Substitutions in an antibody Fv against a DZANK-type domain-containing protein

The target was a DZANK-type domain-containing protein from Bacillales: MADKDELQTCVRCKYVAVKEDKYCIRCGAPLKNRCTKEKSLMHKGCYKVNKADAKFCADCGTETTFNQLGLI

The starting Fv, numbered sequentially along each chain, was: VH: QVQLQQPGADLVRPGVSVKLSCKASGYTSIFYTMNWVKQRPGQGLEWIGMIIYLSGVTRLSQKFKDKATLTVDKSSSTAYMQLSSPTSEDSAVYYCARIDAGEELKVYWGQGTLVTVSA VL: DIVLTQSPASLTVSLGQRATISCRASKSLLTLDLTWLEWYQQKPGQPPKLLIYRASNLASGIPARFSGSGSRTDFTLTINPVEADDVATYYCQQLNETPFTFGGGTKLEIK

Predicted complex (target, then binder):
Amino acid sequence: MADKDELQTCVRCKYVAVKEDKYCIRCGAPLKNRCTKEKSLMHKGCYKVNKADAKFCADCGTETTFNQLGLI
Amino acid sequence: QVQLQQPGADLVRPGVSVKLSCKASGYTSIFYTMNWVKQRPGQGLEWIGMIIYLSGVTRLSQKFKDKATLTVDKSSSTAYMQLSSPTSEDSAVYYCARIDAGEELKVYWGQGTLVTVSA
Amino acid sequence: DIVLTQSPASLTVSLGQRATISCRASKSLLTLDLTWLEWYQQKPGQPPKLLIYRASNLASGIPARFSGSGSRTDFTLTINPVEADDVATYYCQQLNETPFTFGGGTKLEIK
């Protein structure tokens, strides 16, 4: 049984996963709401993990993974 | 409506690996897992493992770690399970089950493939 | 691995009566406020059919005479009233952690 500090909840299906999981083993959705801004020749990437309800990254304003995939 | 198509039967010689298919139709979601379940004749259900469609991440029961390999071909919407080095103990019906767990849980099952490993 | 022990292995009931099937887990299936236990019905020659998810939620298209209850480690599937169409084998499955193990099954017959 994992400690609450070692758990995360899938935004799509509410399955409770351990912190190490990157994808939900019940529904396959990503568990972290990362900024989707990728590294390019002109910019370093932004990989900030945002709050689950954030549609845009708090640091750079780029669309979040959850928004991009239609999870929110 | 999602439909999962599995071949009805596969006759396999011992030691010759076999790749079982599970083809999906009628569905557009990218958020699902494909699960594989074994059932020997007259016996119960045994979970083999699962693959996450979006990422390709797999989890397998320890019993099947060296027996089964799970893959997905996204271009054909087909999931595969390869059984390595089959023996008579691998003779069973093998089901694929697609789990689409959103606000409402939807579980779709194939009709199963009867694998018979000849002596 | 979480072991699920179903009882009884076989059950015979009369039409119109109540059938009660037990599933006991070797480890709690409660994580936070959710319980990861499902019930399946399987008829000969057919794949399993989902009846109940998260211990007590009726799956879509399943008649209300099926119900699930229980907590942590002790779970019950209830069929009330039993109808002829309910002749099948019933399985519990836990999804609290991989491997997502099944119970051994309970065969329901009508006398």
């Amino acid at each position: 049984m994992a400690d609450k500090d070692e758990l995360q909840t899938c935004v799509r299906c509410k399955y409770v996963a351990v912190k190490e999981d990157k994808y939900c083993i019940r529904c396959g959705a990503p568990l972290k709401n990362r900024c989707t801004k990728e590294k390019s020749l002109m910019h370093k990437g932004c990989y900030k993990v945002n709050k689950a309800d954030a549609k845009f990254c708090a640091d750079c304003g780029t669309e979040t993974t959850f928004n991009q995939l239609g999870l929110i | 409506q999602v439909q999962l198509q599995q071949p009805g039967a596969d006759l396999v010689r011992p030691g010759v690996s076999v790749k079982l298919s599970c083809k999906a139709s009628g569905y557009t979601s990218i958020f699902y897992t494909m699960n594989w379940v074994k059932q020997r004749p007259g016996q119960g259900l045994e979970w083999i493992g699962m693959i996450i469609y979006l990422s390709g991440v797999t989890r397998l029961s320890q019993k099947f770690k060296d027996k089964a390999t799970l893959t997905v071909d996204k271009s054909s919407s087909t999931a595969y399970m390869q059984l390595s080095s089959p023996t008579s103990e691998d003779s069973a019906v093998y089901y694929c089950a697609r789990i689409d767990a959103g606000e409402e849980l939807k579980v779709y099952w194939g009709q199963g493939t009867l694998v018979t490993v000849s002596a | 691995d979480i072991v699920l022990t179903q009882s009884p292995a076989s059950l015979t009931v009369s039409l119109g009566q109540r059938a009660t099937i037990s599933c006991r887990a070797s480890k709690s299936l409660l994580t936070l406020d959710l319980t990861w236990l499902e019930w399946y019905q399987q008829k000969p020659g057919q794949p399993p059919k989902l009846l109940i998810y998260r211990a007590s939620n009726l799956a879509s298209g399943i008649p209300a005479r099926f119900s699930g209850s229980g907590s942590r480690t002790d779970f019950t599937l209830t069929i009330n009233p039993v109808e002829a169409d309910d002749v099948a084998t019933y399985y519990c499955q836990q999804l609290n952690e991989t491997p997502f193990t099944f119970g051994g099954g309970t065969k329901l017959e009508i006398k």

All structures and outcomes here are computed predictions, and real binding may differ.

The first candidate was heavy Val57→Ile + light Thr31→Gln. The valine had no stable contact, while the threonine rested on target Val16. As modeled, the pair appeared to enhance binding, and it became the parent sequence. Heavy Ile57 reached target Tyr23, and light Gln31 lay against target Tyr15 and Val16, hydrogen bonding to the latter's backbone. Either longer side chain could have outweighed the contacts that heavy Thr33 lost with target Arg26.

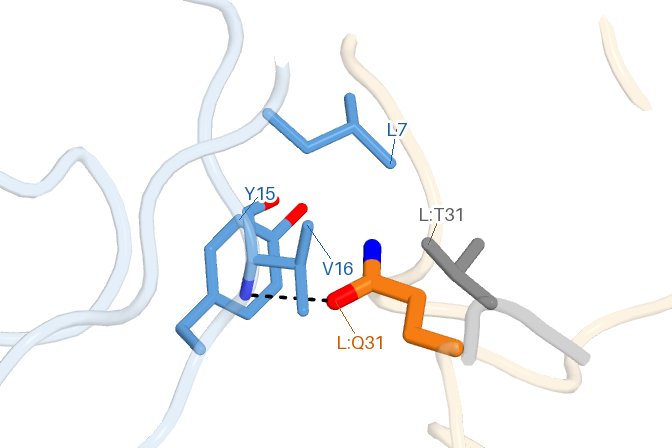
Light Thr31→Gln, with the old side chain in gray, the new one in orange, and target Leu7, Tyr15 and Val16 in blue. Here and below, any dashes link polar atoms that lie close in one sampled model; the discussion ignores those that don't recur across predictions.

Light Asn96→Leu changed a residue whose backbone hydrogen bonded to target Tyr15. In this binder, the substitution did not appreciably alter predicted binding and was not kept. Leucine made the same bond, probably because it needs no particular side chain, although neighboring light Leu95 lost its own bond to that tyrosine.

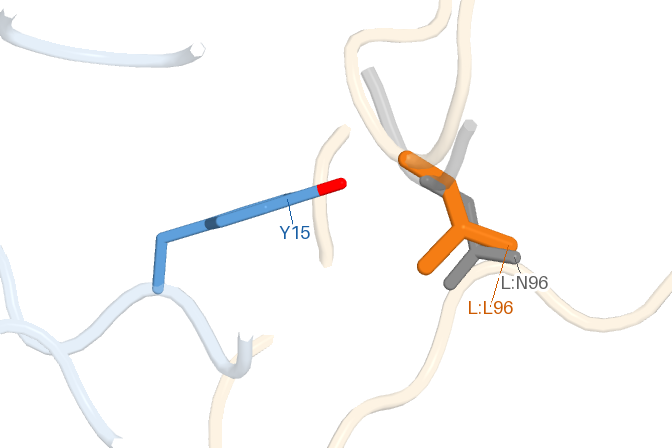
Light Asn96→Leu beside target Tyr15.

Light Leu32→Lys + light Phe100→Val replaced side chains that touched target Val16 and Ile25, respectively. Scoring suggested better binding, and both substitutions entered the parent sequence. Light Lys32 stayed against target Val16 and added a hydrogen bond to target Thr9, while light Val100 made no lasting contact. Lysine may suit this spot by combining a nonpolar stem with a polar tip, but removing the phenylalanine could also have helped.

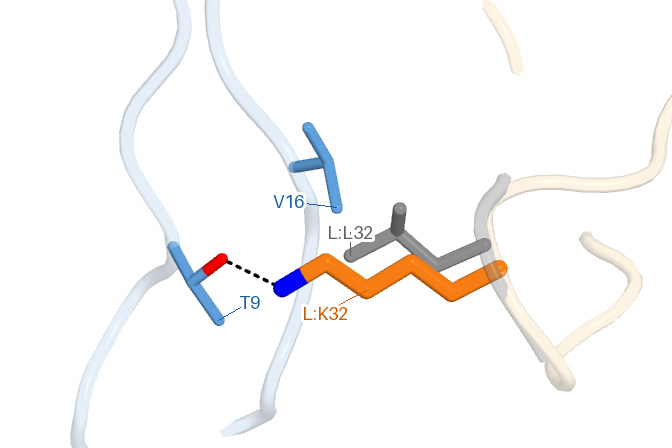
Light Leu32→Lys with target Thr9 and Val16.

Next came light Leu95→Phe + light Asn96→Leu. The leucine lay against target Ile25 and Arg26, and the asparagine made its backbone bond to target Tyr15. The modeled pair appeared to leave binding essentially unaffected, so the parent sequence stood. Both positions kept their partners. Added packing by heavy Ile52 and Leu105 may have balanced the loss of the hydrogen bond from light Gln31 to target Val16.

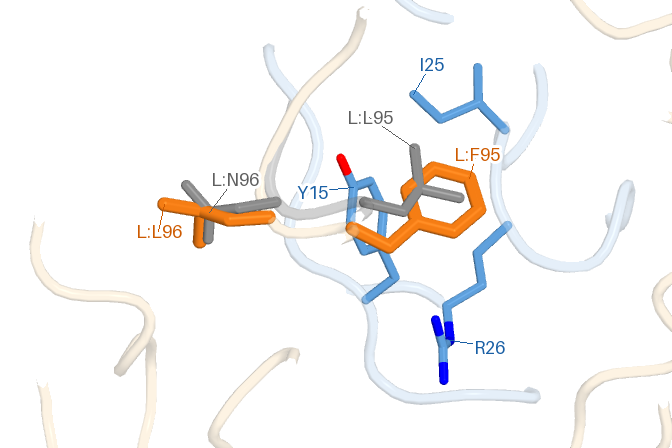
Light Leu95→Phe + light Asn96→Leu with target Tyr15, Ile25 and Arg26.

In heavy Ile52→Arg + heavy Leu105→Phe, the isoleucine had sat against target Tyr23 and Gly28, and the leucine had only grazed target Arg26. This combination sharply reduced predicted binding and was dropped. The candidate could not be placed reliably on the target, so no new contacts could be read. A long, charged arginine may fit poorly in the isoleucine's niche, though the phenylalanine could share the blame.

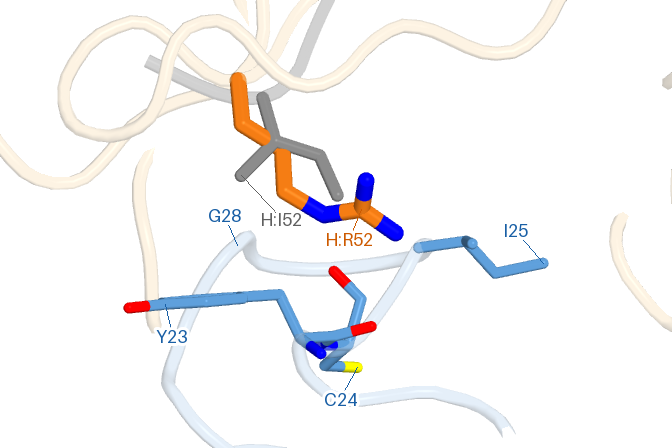
Heavy Ile52→Arg, superimposed on the parent sequence's pose, with target Tyr23, Cys24, Ile25 and Gly28.

Heavy Thr33→Glu + light Asn96→Trp changed a threonine that skimmed target residues Ile25 through Gly28, and the asparagine bonded to target Tyr15. The prediction was for far poorer binding, and neither was kept. Heavy Glu33 formed a salt bridge with target Arg26 and light Trp96 retained the backbone bond, but heavy Ala101 lost its hold on target Arg12 and Cys27. Accommodating the larger residues may have disturbed their surroundings.

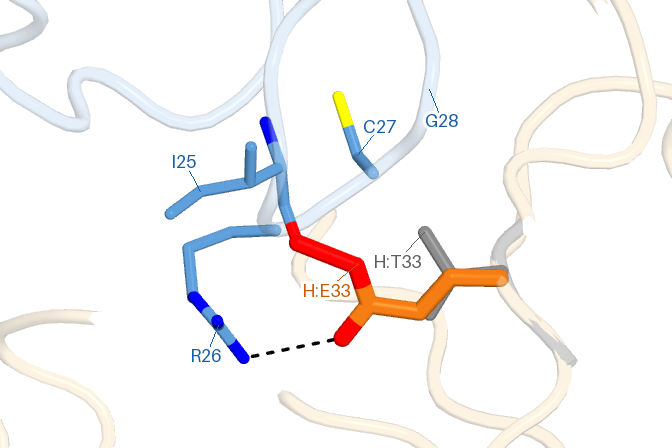
Heavy Thr33→Glu with target Ile25, Arg26, Cys27 and Gly28.

Heavy Leu54→Thr + heavy Ala101→Ser involved a leucine on target Tyr23 and an alanine tucked against target Arg26 and Cys27, its backbone bonded to target Arg12. In the model, this pair appeared to impair binding severely, and it was discarded. Heavy Thr54 traded the tyrosine for a hydrogen bond to the backbone of target Gly28, while heavy Ser101 kept alanine's contacts and added a bond to target Arg26. The new bonds perhaps could not repay the lost packing and the cost of stripping water from hydroxyls.

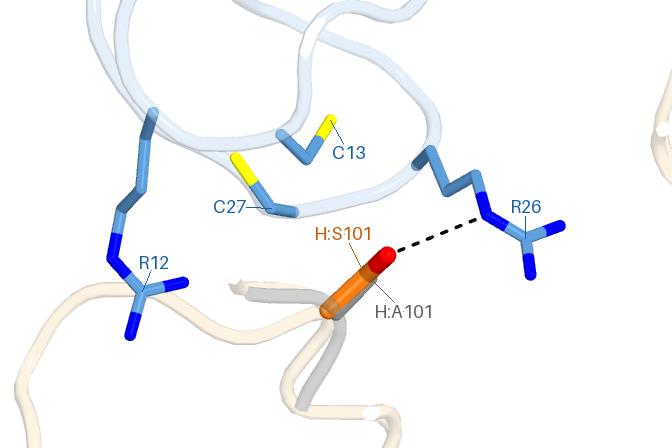
Heavy Ala101→Ser with target Arg12, Cys13, Arg26 and Cys27.

Another candidate was heavy Phe31→Pro + light Lys32→Glu. The phenylalanine touched target Arg12, Ala29, Leu69 and Leu71, and the lysine engaged target Thr9 and Val16. Here the substitutions reduced predicted binding and were not retained. Heavy Pro31 gained a backbone bond to target Arg12 but packed only against target Ala29 and Leu71. Light Glu32 lost the bond to target Thr9 and scarcely reached the valine. Either loss could explain the decline.

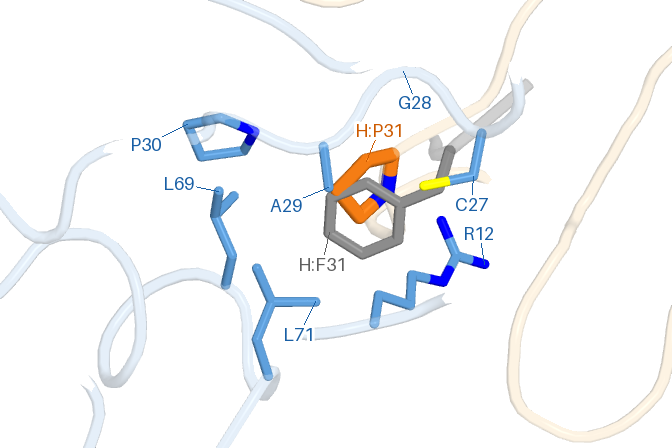
Heavy Phe31→Pro among target residues including Arg12, Ala29, Leu69 and Leu71.

Heavy Ser55→Tyr + light Leu95→Val altered a serine against target Tyr23 and the leucine against target Ile25 and Arg26. Scoring pointed to poorer binding, leaving the parent sequence in place. Heavy Tyr55 still met target Tyr23, but heavy Leu54 no longer did, and light Val95 fell short of target Ile25. Light Gln31 and Trp36 also lost contacts. Crowding at one site and underfilling at the other were both plausible.

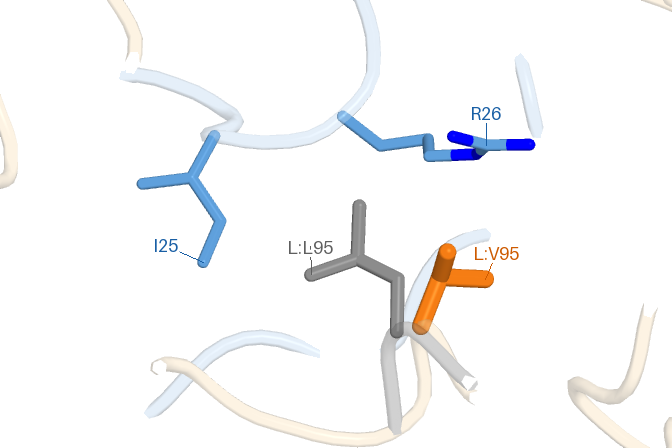
Light Leu95→Val with target Ile25 and Arg26.

Heavy Ile52→Leu + heavy Ser55→Val changed two neighbors of target Tyr23, the isoleucine also touching target Gly28. The modeled changes appeared to impair binding and were set aside. Both new residues kept those contacts, yet heavy Leu54 again came away from the tyrosine. This suggested that the loop depends on side-chain shape as well as hydrophobicity.

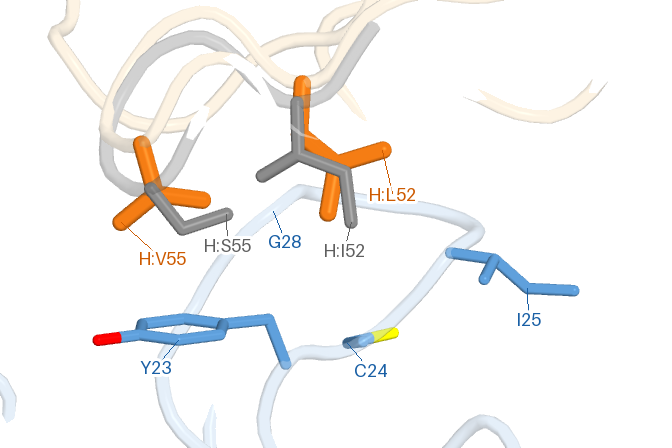
Heavy Ile52→Leu + heavy Ser55→Val with target Tyr23, Cys24, Ile25 and Gly28.

Heavy Gly102→Met + light Glu38→Tyr replaced a glycine that brushed target Arg12 and Cys13 and a glutamate salt-bridged to target Arg26. Together they made little difference to predicted binding and were not adopted. The bridge disappeared, but heavy Met102 settled against target Arg12 and Cys13, and the backbones of heavy Ala101, light Leu95 and light Glu97 bonded to target Arg26. Gains and losses may have canceled.

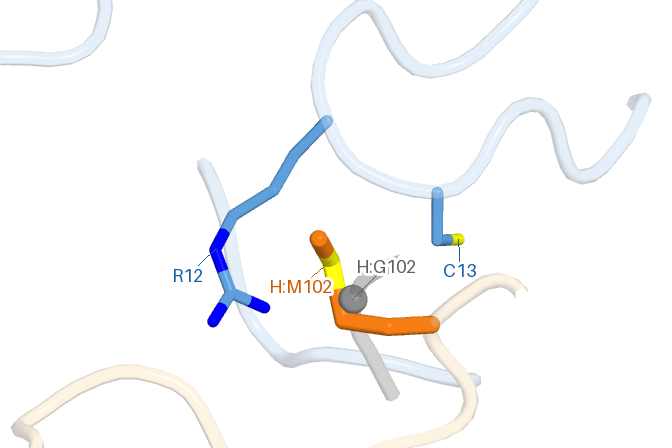
Heavy Gly102→Met beside target Arg12 and Cys13.

Light Leu95→Asp was tried alone, replacing the leucine on target Ile25 and Arg26. The calculation suggested poorer binding, so leucine stayed. Aspartate formed a salt bridge with the arginine but gave up the isoleucine. As phenylalanine had been tolerated and the valine candidate had slipped, nonpolar reach seemed more useful here than charge.

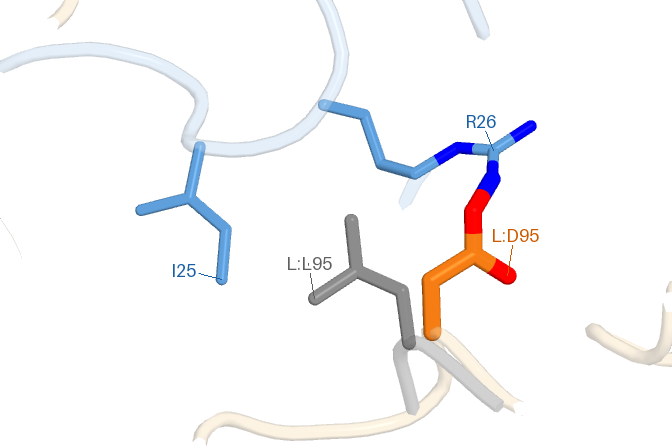
Light Leu95→Asp with target Ile25 and Arg26.

In heavy Asp100→Gln + heavy Leu105→Glu, the aspartate had no consistent partner in the parent sequence, and the leucine lay at the fringe of target Arg26. Modeled binding appeared largely unaffected, and the pair was not carried forward. Heavy Gln100 remained unengaged, while heavy Glu105 formed a salt bridge with the arginine, perhaps worth little more than the interactions with water that it replaced.

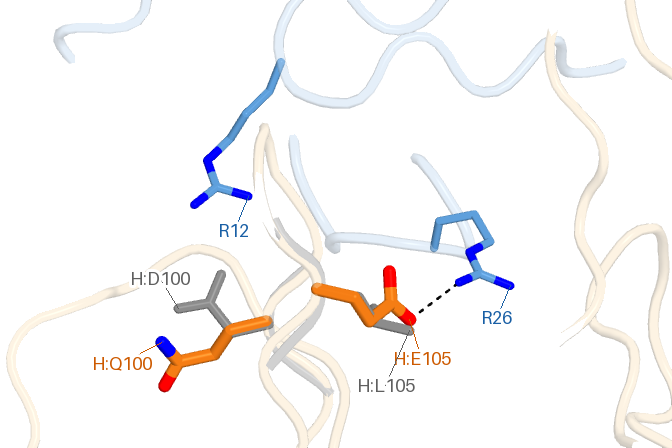
Heavy Asp100→Gln + heavy Leu105→Glu with target Arg12 and Arg26.

Heavy Phe31→Leu + heavy Arg59→Ser changed the ring lying on target Arg12, Ala29, Leu69 and Leu71, and an arginine paired with target Asp21. In this binder they reduced predicted binding and were dropped. Heavy Leu31 gained a backbone bond to target Arg12 but missed target Leu69, and heavy Ser59 found no stable partner. The lost salt bridge was a likely contributor, although it was not tested alone.

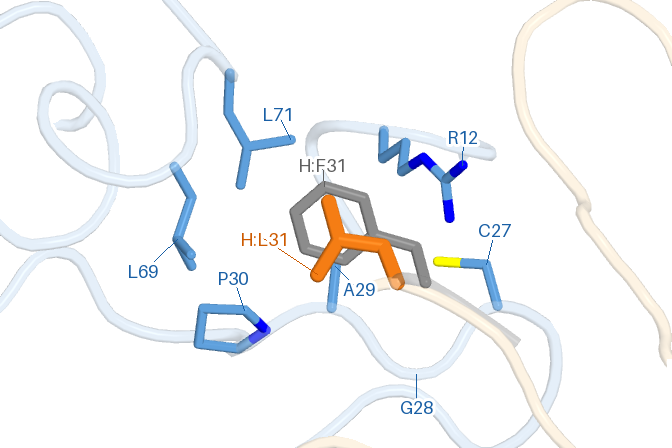
Heavy Phe31→Leu near target Arg12, Ala29, Leu69 and Leu71.

Light Leu95→Phe + light Glu97→Leu revisited the leucine on target Ile25 and Arg26, along with a glutamate in marginal contact with target Tyr15. Scoring suggested roughly unchanged binding, and the parent sequence stood. Light Phe95 added target Tyr15 to its partners, while light Leu97 stayed peripheral. As in the earlier light Phe95 candidate, light Gln31 lost its bond to target Val16, possibly offsetting the extra packing.

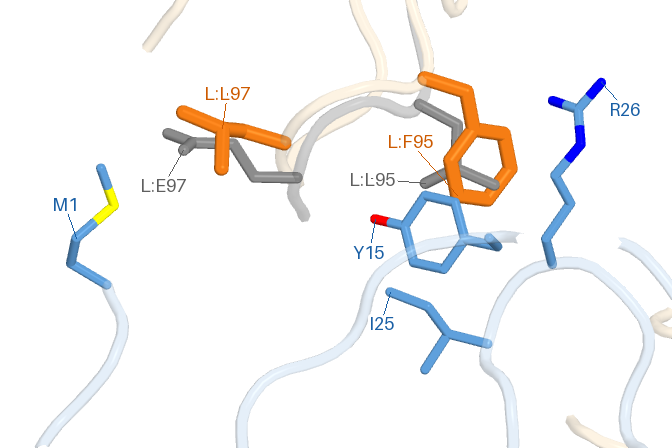
Light Leu95→Phe + light Glu97→Leu with target Met1, Tyr15, Ile25 and Arg26.

Heavy Phe31→Val, on its own, replaced the ring against target Arg12, Ala29, Leu69 and Leu71. It appeared to leave modeled binding about the same and was not kept. Valine preserved all those contacts and added a backbone bond to target Arg12, while heavy Ile30 also reached target Leu69. This patch apparently did not require an aromatic ring.

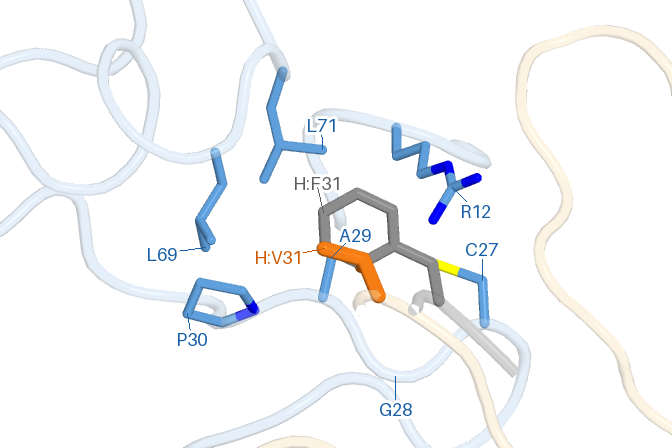
Heavy Phe31→Val near target Arg12, Ala29, Leu69 and Leu71.

Light Val100→Asp changed a residue with no persistent target contact. The substitution boosted predicted binding and joined the parent sequence. Aspartate formed a salt bridge with target Arg26, which also gained hydrogen bonds from the backbones of light Leu95 and heavy Ala101, although that alanine let go of target Arg12 and Cys27. The charge probably paid off because it complemented the arginine without replacing a side chain that packed against the target.

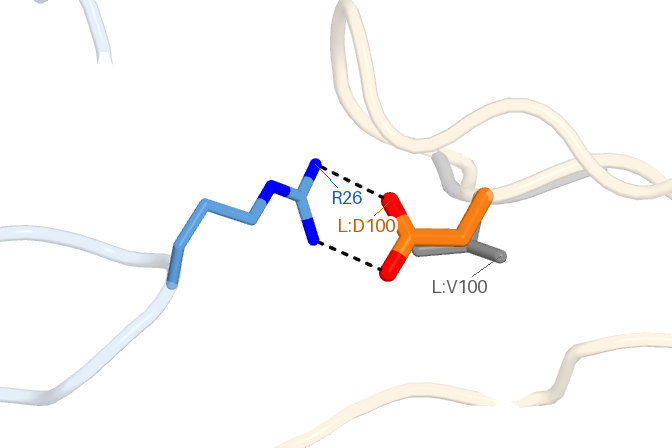
Light Val100→Asp beside target Arg26.

Heavy Ile52→Phe + heavy Ile99→Glu replaced one isoleucine seated on target Tyr23, Ile25 and Gly28 and another that just reached target Arg26. Scoring suggested far poorer binding, and the candidate was discarded. Heavy Phe52 exchanged target Gly28 for Cys24, heavy Glu99 formed no salt bridge, and heavy Ala101 lost its contact with target Cys13 and its backbone bond to target Arg26. The bulky ring, an unpaired charge or both may have been responsible.

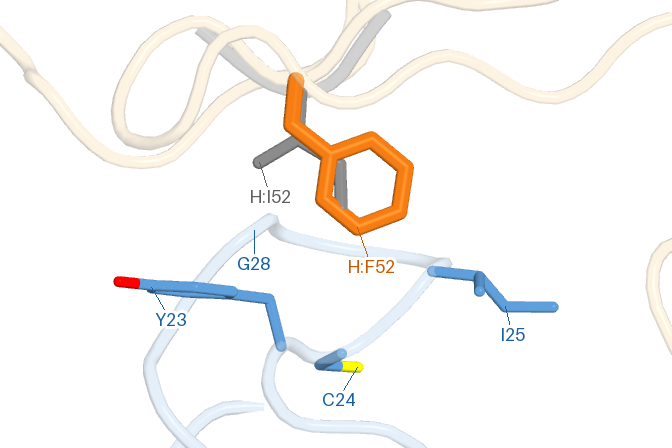
Heavy Ile52→Phe with target Tyr23, Cys24, Ile25 and Gly28.

The best design overall carried heavy Val57→Ile + light Thr31→Gln + light Leu32→Lys + light Phe100→Asp, the last by way of valine. It was predicted to bind far better than the starting Fv, with moderate confidence in the modeled interface.

Its sequence was: VH: QVQLQQPGADLVRPGVSVKLSCKASGYTSIFYTMNWVKQRPGQGLEWIGMIIYLSGITRLSQKFKDKATLTVDKSSSTAYMQLSSPTSEDSAVYYCARIDAGEELKVYWGQGTLVTVSA VL: DIVLTQSPASLTVSLGQRATISCRASKSLLQKDLTWLEWYQQKPGQPPKLLIYRASNLASGIPARFSGSGSRTDFTLTINPVEADDVATYYCQQLNETPDTFGGGTKLEIK

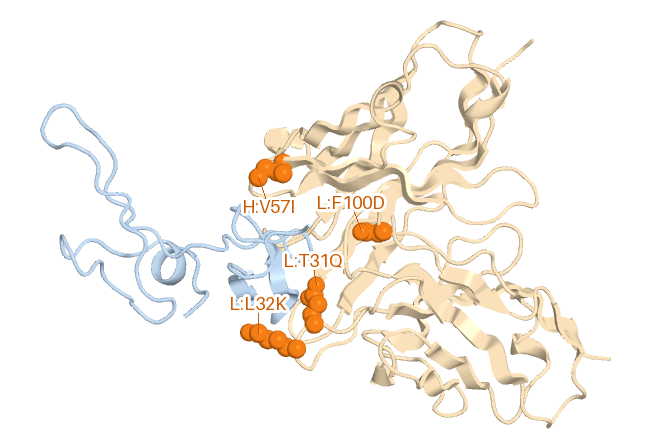
The whole final complex, with the target in pale blue, the binder in pale orange and the side chains that differ from the start as orange spheres.

The predictions favored a binder that met target Arg26 with an aspartate at light 100, while keeping a sizable nonpolar residue at light 95 and alanine at heavy 101. Placement of the charge mattered: salt bridges to the same arginine from light 95, heavy 33 or heavy 105 came in candidates that fared no better, or worse. Along target Thr9, Tyr15 and Val16, the favored residues were glutamine at light 31 and lysine at light 32, long side chains able both to pack and to hydrogen bond, though neither was tested alone. Light Trp36 and the backbone of light 96 also held target Tyr15.

Around target Tyr23 and Ile25, the predictions favored a closely fitted, mostly aliphatic surface of heavy Met50, Ile52, Leu54, Ser55 and Ile57, with heavy Arg59 paired to target Asp21. Heavy Asp100 paired with target Arg12, and either phenylalanine or valine at heavy 31 covered the patch at target Ala29, Leu69 and Leu71. Judging mostly from paired substitutions, the changes to avoid were reshaping heavy 52, enlarging heavy 55, removing the charge at heavy 59, and trading established nonpolar packing for a new polar bond.